# A nanobody against an Amycolatopsis flavoprotein

This site on a flavoprotein from Amycolatopsis posed a mixed chemical problem. Its loops and strands offered backbone groups that need well-aimed hydrogen bonds, alongside aliphatic side chains, histidines and acidic residues. A binder had to cover the greasy patches without stranding the polar groups beside them.

The target sequence, possibly one domain of the protein: MSSERRGGLLISASCDHHDPEQLAVDALGWSGALVKDITLFCSRVSVLAHVDHEAHELRQQTNTPPVVDRPAVAMWEWPEFTAPPSAVKLVAVMAIGSRWQSAMKAVSGFAGFSSTVLILPQDAPAPSSCVAMAERYGVWVVRSGRAGAVIDHQGRVGPVATSRPTTVTRWTEELVYARLVQDGLIEASPAR

The starting nanobody: QVQLQESGGGLVQPGGSLRLSCAASGSISSFLDMGWYRQPPGKQREWVATIYRGGNTQYADSVKGRFAISRDNAKNTVYLQMNDLKPEDTAVYYCNAASRGGKSWGQGTQVTVSS

In silico complex, binder last:
């Protein structure tokens, strides 16, 4: 990139920072903590989550950090155990990719968890076949190119109406919670 | 850790507005979540709003649409714009910054909404 700014300002590599996930979230007008590039069920996705800050504080006070071990989470289904409160509610699972078929496959499996978003890192409108498939699966389509982000298709808000929370749902919340703590988006431990 | 100082509280009539400021000392990092909590009289402290490192925000349902949180990284300051204030918004408002070592809290600033 050449320096074209007046006044001698040099636009460095930071001006080439293209953040398709953040652009999409801004265009959707949704709120929450954005967790990028997390692997869930062998799919590389990004997640927008609401943090329940009161639940997080309680978990810190009671020394109940995120639990990433799925068998340990499964024990909470037994009536003699009391699960800690969930500190995370999934708002959206998002996949980004120039090959829309792959990205669509990656997010469509999350319809039971939250809204699902396909992000195309391009300025051109999404292909009509992509929009048709998105309509079928309730997937939002956002193109996040250099010119900005545009919603090409409105999908379903929230999980499909027939879904029910499961141990896998709770485990996914714990995985996202662990990543939020690891990334420093929320505090890792209480002040002494 | 980070030292925080709130300002901008005061007495205001219902329907009025206030802007709270939270100045951070030391190196405020854009990697920290920063936010506002409040403690109404005789009640436990409750979360109000958070601004995350990417600029995303999250609000408690009771203030959504009326309050706006923002950050000025150049000034190491977080703001809470409070509009359409109601008597139930009366509280001591605390700024916080979350880090791997826990939360840092300011001293609080009193907001009173009364006729």
């Amino acid at each position: 990139m050449s320096s074209e700014r007046r006044g001698g300002l040099l636009i460095s590599a930071s001006c080439d920072h293209h953040d398709p996930e953040q652009l999409a979230v801004d265009a959707l007008g949704w709120s929450g903590a954005l967790v990028k590039d997390i692997t869930l069920f062998c799919s590389r996705v990004s997640v927008l989550a609401h943090v329940d800050h009161e639940a997080h504080e309680l978990r810190q006070q009671t020394n109940t950090p995120p639990v990433v071990d799925r068998p340990a989470v499964a024990m909470w289904e037994w009536p003699e155990f009391t699960a800690p409160p969930s500190a995370v509610k999934l708002v959206a699972v998002m996949a980004i990719g120039s090959r829309w078929q792959s990205a669509m496959k990656a997010v469509s499996g999350f319809a039971g968890f939250s809204s699902t978003v396909l992000i195309l890192p391009q300025d051109a409108p999404a292909p009509s076949s992509c929009v048709a498939m998105a309509e079928r699966y309730g997937v939002w389509v956002v193109r996040s190119g250099r010119a900005g982000a545009v919603i090409d298709h409105q999908g379903r808000v929230g999980p499909v109406a027939t879904s029910r929370p499961t141990t896998v749902t709770r485990w996914t919340e714990e995985l996202v919670y662990a990543r939020l703590v690891q990334d420093g988006l929320i505090e890792a431990s209480p002040a002494r | 850790q980070v030292q925080l100082q709130e300002s901008g509280g005061g007495l205001v009539q219902p329907g009025g507005s206030l802007r709270l400021s939270c100045a951070a000392s030391g190196s405020i990092s854009s990697f920290l979540d920063m936010g506002w909590y409040r403690q109404p009289p005789g009640k436990q402290r409750e979360w109000v709003a958070t601004i995350y490192r990417g600029g995303n925000t999250q609000y408690a349902d009771s203030v959504k649409g009326r309050f706006a949180i923002s950050r000025d990284n150049a000034k190491n300051t977080v703001y809470l714009q409070m509009n359409d204030l109601k008597p139930e918004d009366t509280a001591v408002y605390y700024c916080n910054a979350a880090s791997r070592g826990g939360k840092s809290w300011g001293q609080g600033t009193q907001v009173t909404v009364s006729s």

Numbering runs sequentially along each chain and follows no antibody scheme. All structures and binding outcomes here were predicted by a model, and none was measured experimentally.

At the start, the nanobody's CDR2 lay against target Gly32, Ala33, His50 and Val51, and framework Trp47 rested on target His53. CDR1 and CDR3 met the target loop around Leu185 and Glu187. Each candidate was built on the best design so far, the incumbent, and compared with it. All mutations were in the nanobody.

## 1. Gln58 to Asn, Arg100 to Lys

Gln58 in CDR2 packed against target His50 and Val51 and hydrogen-bonded to the Val51 backbone, while Arg100 in CDR3 only grazed target Gln182. The pair brought a large predicted loss, with no reliable pose. Asparagine keeps the amide but is a methylene shorter, so it may have fallen short of Val51.

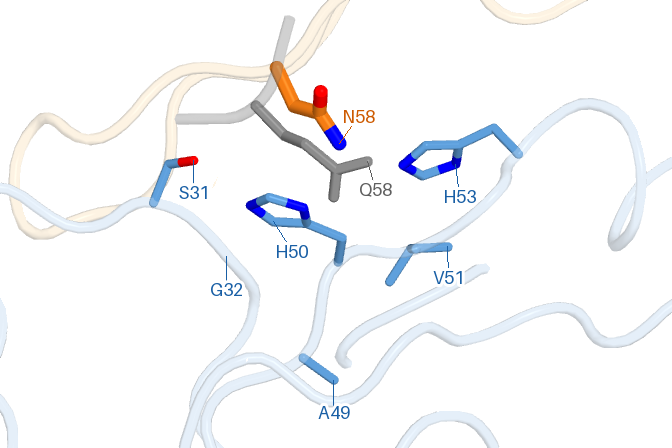
Gln58 to Asn near target His50 and Val51, with the old side chain gray, the new one orange and target residues blue. Here and below, any dashes link polar atoms that lie close in one sampled model; some don't hold up in repeat predictions, and the text doesn't count them.

## 2. Asp33 to Ser, Gln58 to Lys, Gly102 to Ser

Asp33 in CDR1 lay against target Leu185, Gln58 held the Val51 backbone, and Gly102 in CDR3 had no stable partner. This candidate came out far behind in the prediction and could not be placed confidently. Losing the Gln58 amide was a plausible cause, though it was not isolated here.

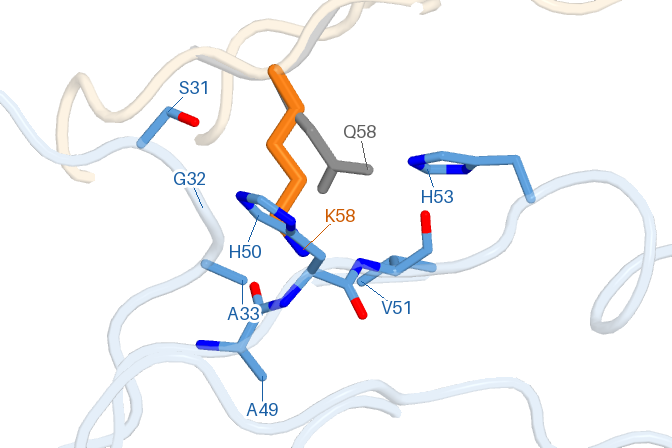
Gln58 to Lys, overlaid on the earlier pose near target His50, Val51 and His53.

## 3. Thr57 to Gly

Thr57 in CDR2 made a main-chain hydrogen bond with the backbone of target Gly32. Its replacement alone was expected to hurt badly, and no dependable pose emerged. Glycine can make the same bond, so I suspect the β-branched threonine had held the backbone in a suitable conformation.

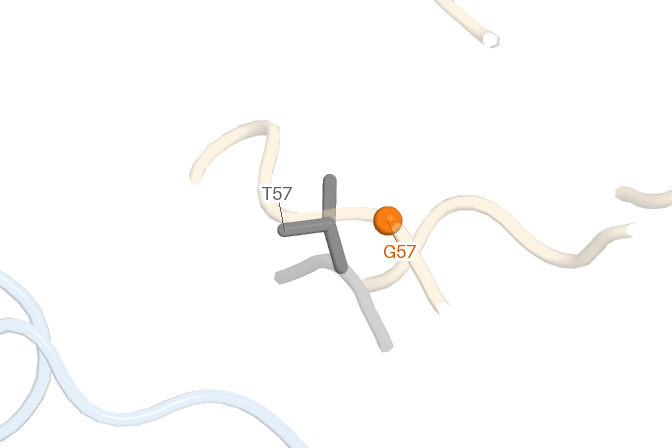
Thr57 to Gly, with no target residue near enough to be drawn.

## 4. Leu32 to Asn, Gly102 to Ser

Neither Leu32 in CDR1 nor Gly102 touched the target consistently. The result was a predicted gain, and this candidate became the incumbent. Asn32 now packed against target Leu185, which Asp33 largely released, while Ser102 found no partner. A smaller, polar residue may have suited the loop's exposed backbone, although the mutations were not separated.

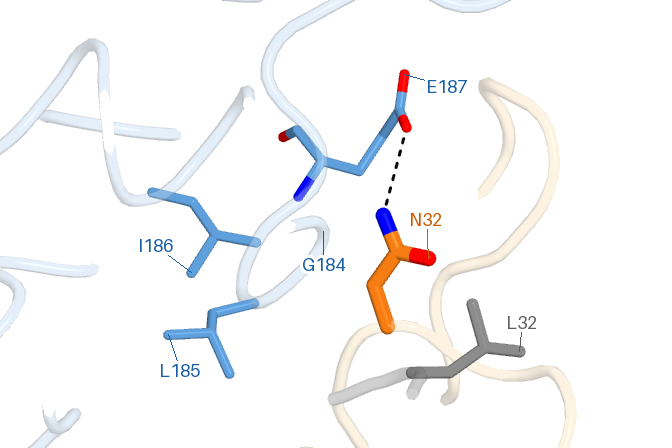
Leu32 to Asn beside target Gly184, Leu185, Ile186 and Glu187.

## 5. Thr50 to Val, Asn56 to Ile, Gly101 to Thr

In the incumbent's CDR2, Thr50 packed against and hydrogen-bonded to target His53, and Asn56 bonded to target Gln22 and the Gly32 backbone. Gly101 in CDR3 made a main-chain bond with target Ala191.

The candidate came out behind in the prediction, in a different pose. Val50 met target Pro71, Ile56 had no stable contact, and Thr101 brushed target Arg164 and Thr166. Valine and isoleucine side chains cannot hydrogen-bond, which probably weakened the original placement.

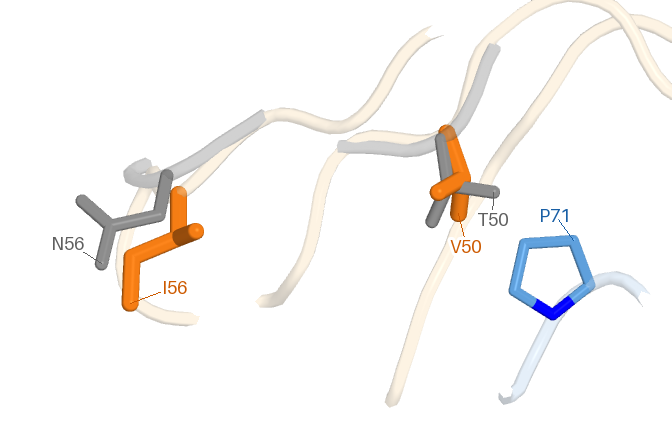
Asn56 to Ile and Thr50 to Val, with target Pro71 drawn and the old binder overlaid on the new pose.

## 6. Asp33 to Trp, Asn56 to Val, Lys103 to Asn

Asp33 lightly touched target His53 and Leu185 through Glu187, Asn56 bonded to target Gln22 and Gly32, and Lys103 in CDR3 now formed a salt bridge with target Glu57. A large predicted loss followed, without a credible pose. The added indole, the missing amide or the lost charge could each have been responsible.

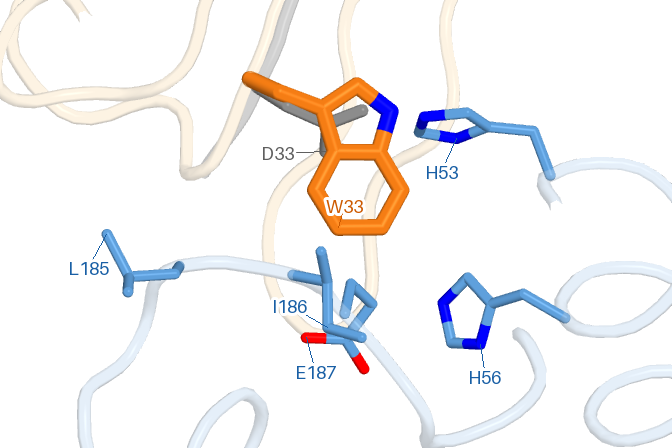
Asp33 to Trp, overlaid on the earlier pose near target His53, Leu185 and Glu187.

## 7. Asn32 to Ser, Arg53 to Tyr, Gly101 to Val

Asn32 rested on target Leu185, Arg53 in CDR2 just reached that leucine, and Gly101 bonded to the target Ala191 backbone. The prediction put this candidate far behind and left its placement uncertain. Serine may have been too short to cover Leu185, or valine may have restricted a turn that glycine allowed.

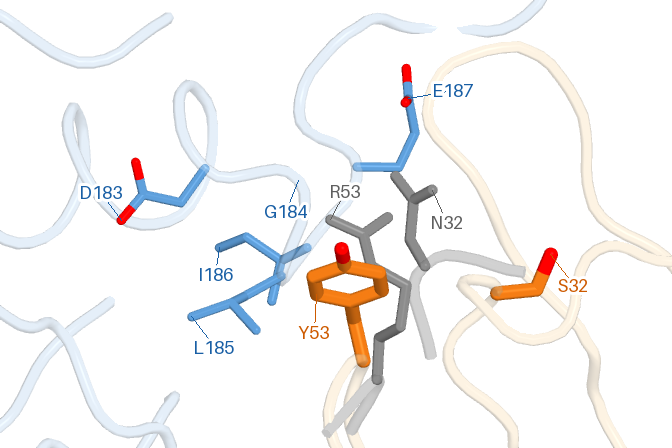
Asn32 to Ser and Arg53 to Tyr, overlaid on the earlier pose beside target Asp183 through Glu187.

## 8. Thr50 to Asp, Tyr52 to Trp, Gly101 to Ala

Thr50 and its CDR2 neighbor Tyr52 both packed against and hydrogen-bonded to target His53. Tyr52 also covered target Gly32 and Ala33, and Gly101 held Ala191. Together the mutations were expected to hurt severely, and the pose was unresolved. A partly buried carboxylate and a larger ring may have been hard to accommodate.

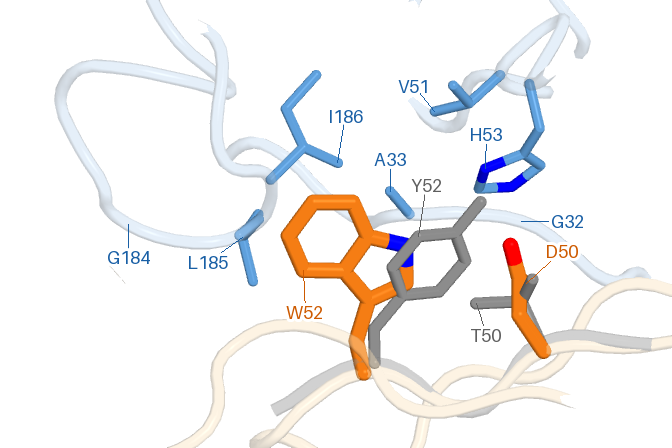
Tyr52 to Trp and Thr50 to Asp, overlaid on the earlier pose near target Gly32, Ala33 and His53.

## 9. Gly54 to Asp, Ala98 to Leu

Gly54 in CDR2 had no lasting contact, and Ala98 in CDR3 packed against target Glu187. The predicted loss was large, with no trustworthy pose. The old contacts offered little explanation, though leucine may have lacked room in this arrangement.

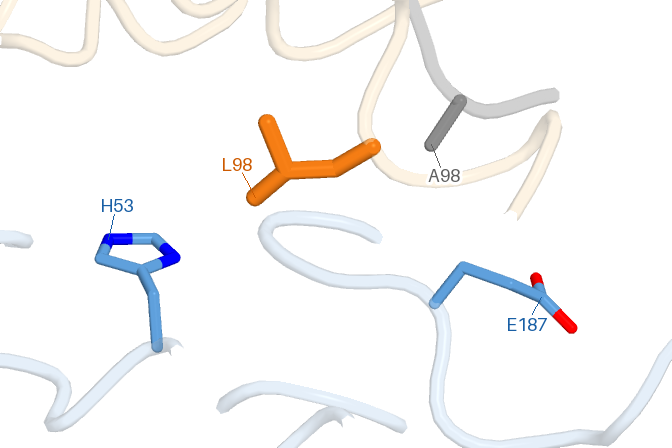
Ala98 to Leu, overlaid on the earlier pose near target His53 and Glu187.

## 10. Asp33 to Ser, Ala98 to Leu, Ser102 to Gly

Asp33 skimmed target His53 and the Leu185 loop, Ala98 lay on target Glu187, and Ser102 had no stable contact. This combination came out ahead in the prediction and became the incumbent, restoring the original Gly102.

The pose shifted. Ser33 packed against target Leu185 and bonded to its backbone, while Leu98 covered target Ile186 and Glu187. The nanobody's Asn32 and Arg100 gained bonds to the backbones of target Asp183 and Gln182, respectively. Tyr52 reached target Leu185 but lost its bond to His53, which Thr50 released entirely.

Leu98 had also been in candidate 9, so context mattered. Perhaps replacing Asp33 with a small neutral residue let the leucine settle beside this acidic loop.

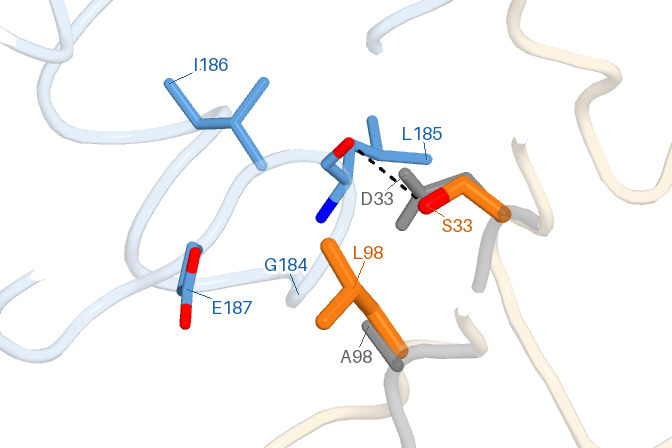
Ala98 to Leu and Asp33 to Ser beside target Gly184 through Glu187, with the old binder overlaid on the new pose.

## 11. Thr57 to Ala, Gln58 to Tyr, Ser99 to Thr

Thr57 paired with the target Gly32 backbone, Gln58 packed on target His50 and bonded to Val51, and Ser99 in CDR3 grazed target Gly184. The candidate fell far behind in the prediction, with no convincing pose. Both CDR2 backbone attachments were probably disturbed, since alanine lacks threonine's branching and tyrosine cannot mimic glutamine's amide.

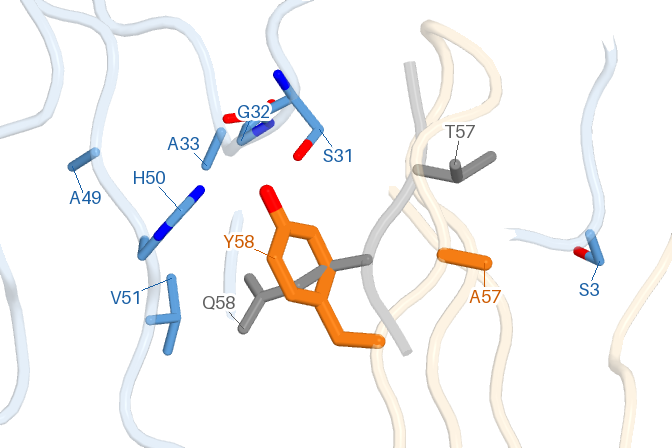
Gln58 to Tyr and Thr57 to Ala near target Gly32, His50 and Val51.

## 12. Gln58 to Met, Leu98 to Ile

Gln58 contacted target His50 and Val51, and Leu98 covered target Ile186 and Glu187. The pair gave a predicted loss. Met58 packed against target Gly32 and His50 but made no bond to Val51, while Ile98 kept the leucine's contacts and added target Gly184. The nanobody also lost the backbone bonds from Thr57 to Gly32 and from Arg100 to Gln182. Packing apparently could not replace those hydrogen bonds.

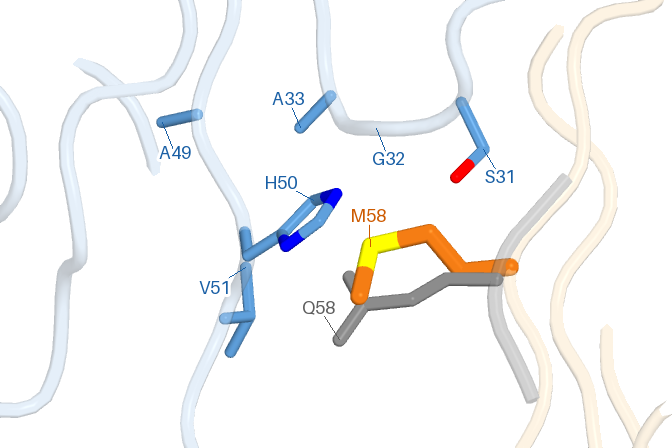
Gln58 to Met near target Gly32, His50 and Val51.

## 13. Ser33 to Gln, Gly54 to Gln, Gln58 to Val

Ser33 bonded to the target Leu185 backbone, Gly54 brushed target Gln22, and Gln58 bonded to the target Val51 backbone. These mutations were expected to hurt greatly, and no firm pose was found. Valine could not supply the bond to Val51, and Gln33 may have crowded Leu185.

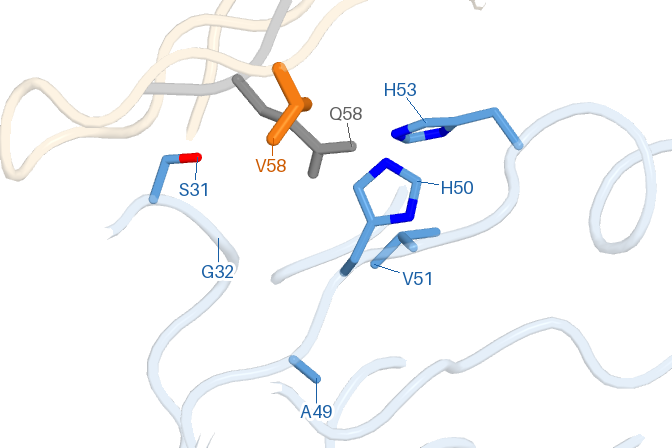
Gln58 to Val near target His50, Val51 and His53.

## 14. Gly54 to Asp

Gly54 made only glancing contact with target Gln22. Changing it alone produced a predicted gain and a new incumbent. Asp54 merely brushed target Gln22 and Leu34, but the pose shifted. The nanobody's Asn32 moved its backbone bond from target Asp183 to Gly184 and packed there, while Ser33 and Asn56 lost their bonds to the Leu185 and Gly32 backbones.

These contacts did not readily explain the gain. Aspartate may have steadied the CDR2 turn, but any benefit depended on context, given its presence in candidate 9.

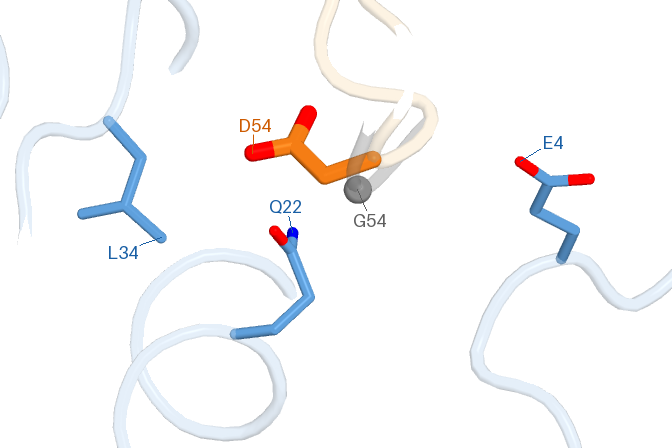
Gly54 to Asp near target Glu4, Gln22 and Leu34.

## 15. Gln58 to Lys

Gln58 still packed against target His50 and bonded to the Val51 backbone. This single mutation caused a large predicted loss and left no reliable pose. Lysine can donate hydrogen bonds, but its charged, flexible tip was probably a poor substitute for a neutral amide. The same mutation may have accounted for candidate 2.

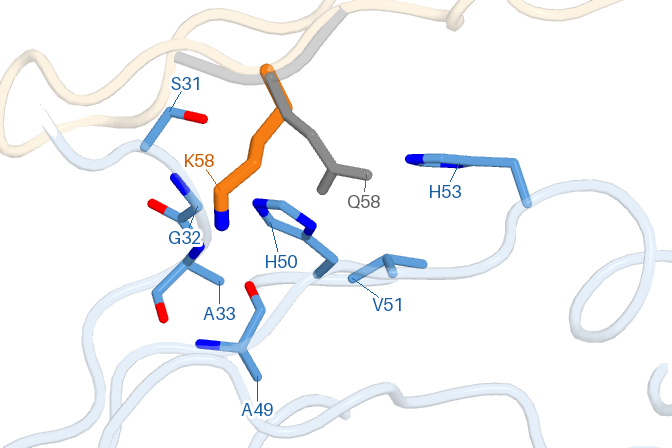
Gln58 to Lys, overlaid on the earlier pose near target Ala49, His50 and Val51.

## 16. Arg53 to Lys, Leu98 to Asn

Arg53 no longer had a stable partner, while Leu98 packed against target Ile186 and Glu187. The candidate came out about level in the prediction, so the incumbent stayed.

Lys53 also lacked a partner, and Asn98 only skimmed target Gly184 and Glu187. In a shifted pose, the nanobody's Ser33 regained its bond to target Leu185, Asn56 and Thr57 bonded to target Ser31, and Asn32 lost its bond to Gly184. The new bonds may have offset the reduced packing.

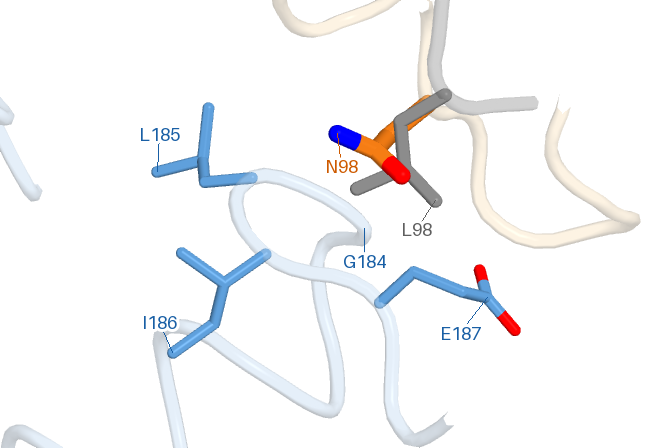
Leu98 to Asn beside target Gly184 through Glu187.

## 17. Tyr52 to Asn, Asp54 to Phe, Leu98 to Arg

Tyr52 covered target Gly32, Ala33 and Leu185, Asp54 brushed target Gln22 and Leu34, and Leu98 lay on target Ile186 and Glu187. The prediction placed this candidate far behind, without a settled pose. Removing the ring that spanned both target loops was a likely cause, though either accompanying mutation could have contributed.

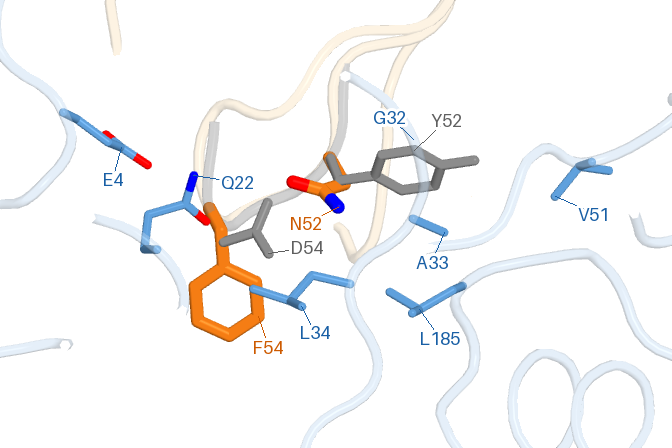
Tyr52 to Asn and Asp54 to Phe, overlaid on the earlier pose near target Gln22, Gly32, Ala33 and Leu185.

## What the predictions favored

Candidate 14 was the best overall, far ahead of the start in the prediction and with a confidently modelled interface. It carried Leu32 to Asn, Asp33 to Ser, Gly54 to Asp and Ala98 to Leu.

Its sequence: QVQLQESGGGLVQPGGSLRLSCAASGSISSFNSMGWYRQPPGKQREWVATIYRDGNTQYADSVKGRFAISRDNAKNTVYLQMNDLKPEDTAVYYCNALSRGGKSWGQGTQVTVSS

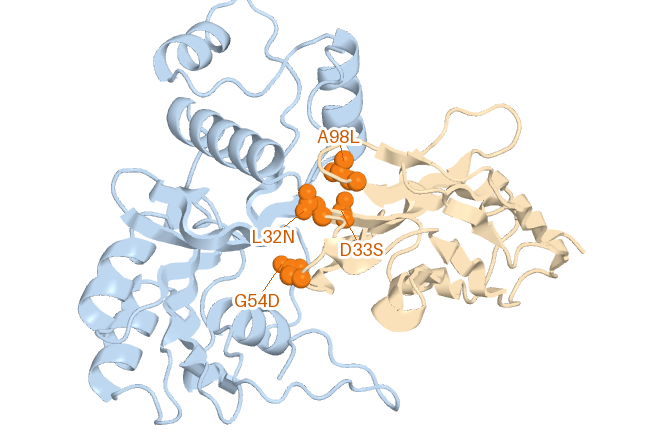
The final complex, with the target pale blue, the binder pale orange and side chains that differ from the start as orange spheres.

The predictions favored a CDR2 fitted to the target's exposed backbone, with glutamine at nanobody position 58 bonding to Val51 and threonine at 57 pairing with Gly32. Every candidate that changed either fell behind, and single mutations supported both preferences. With less direct evidence, the predictions also favored the Asn56 amide at target Gln22 and the Tyr52 ring across target Gly32, Ala33 and Leu185. Framework Trp47, on target His53, was never varied.

At the target loop from Gly184 to Glu187, the favored design offered small polar residues, Asn32 and Ser33, with Leu98 and Lys103 packing alongside. Leu98 appeared replaceable, and both it and Asp54 featured in gains only in certain backgrounds.

The clearest things to avoid were lysine at 58 and glycine at 57. Hydrophobic replacements for the amides at 56 and 58, and bulky residues at 33, were also disfavored, although they were only tried alongside other mutations.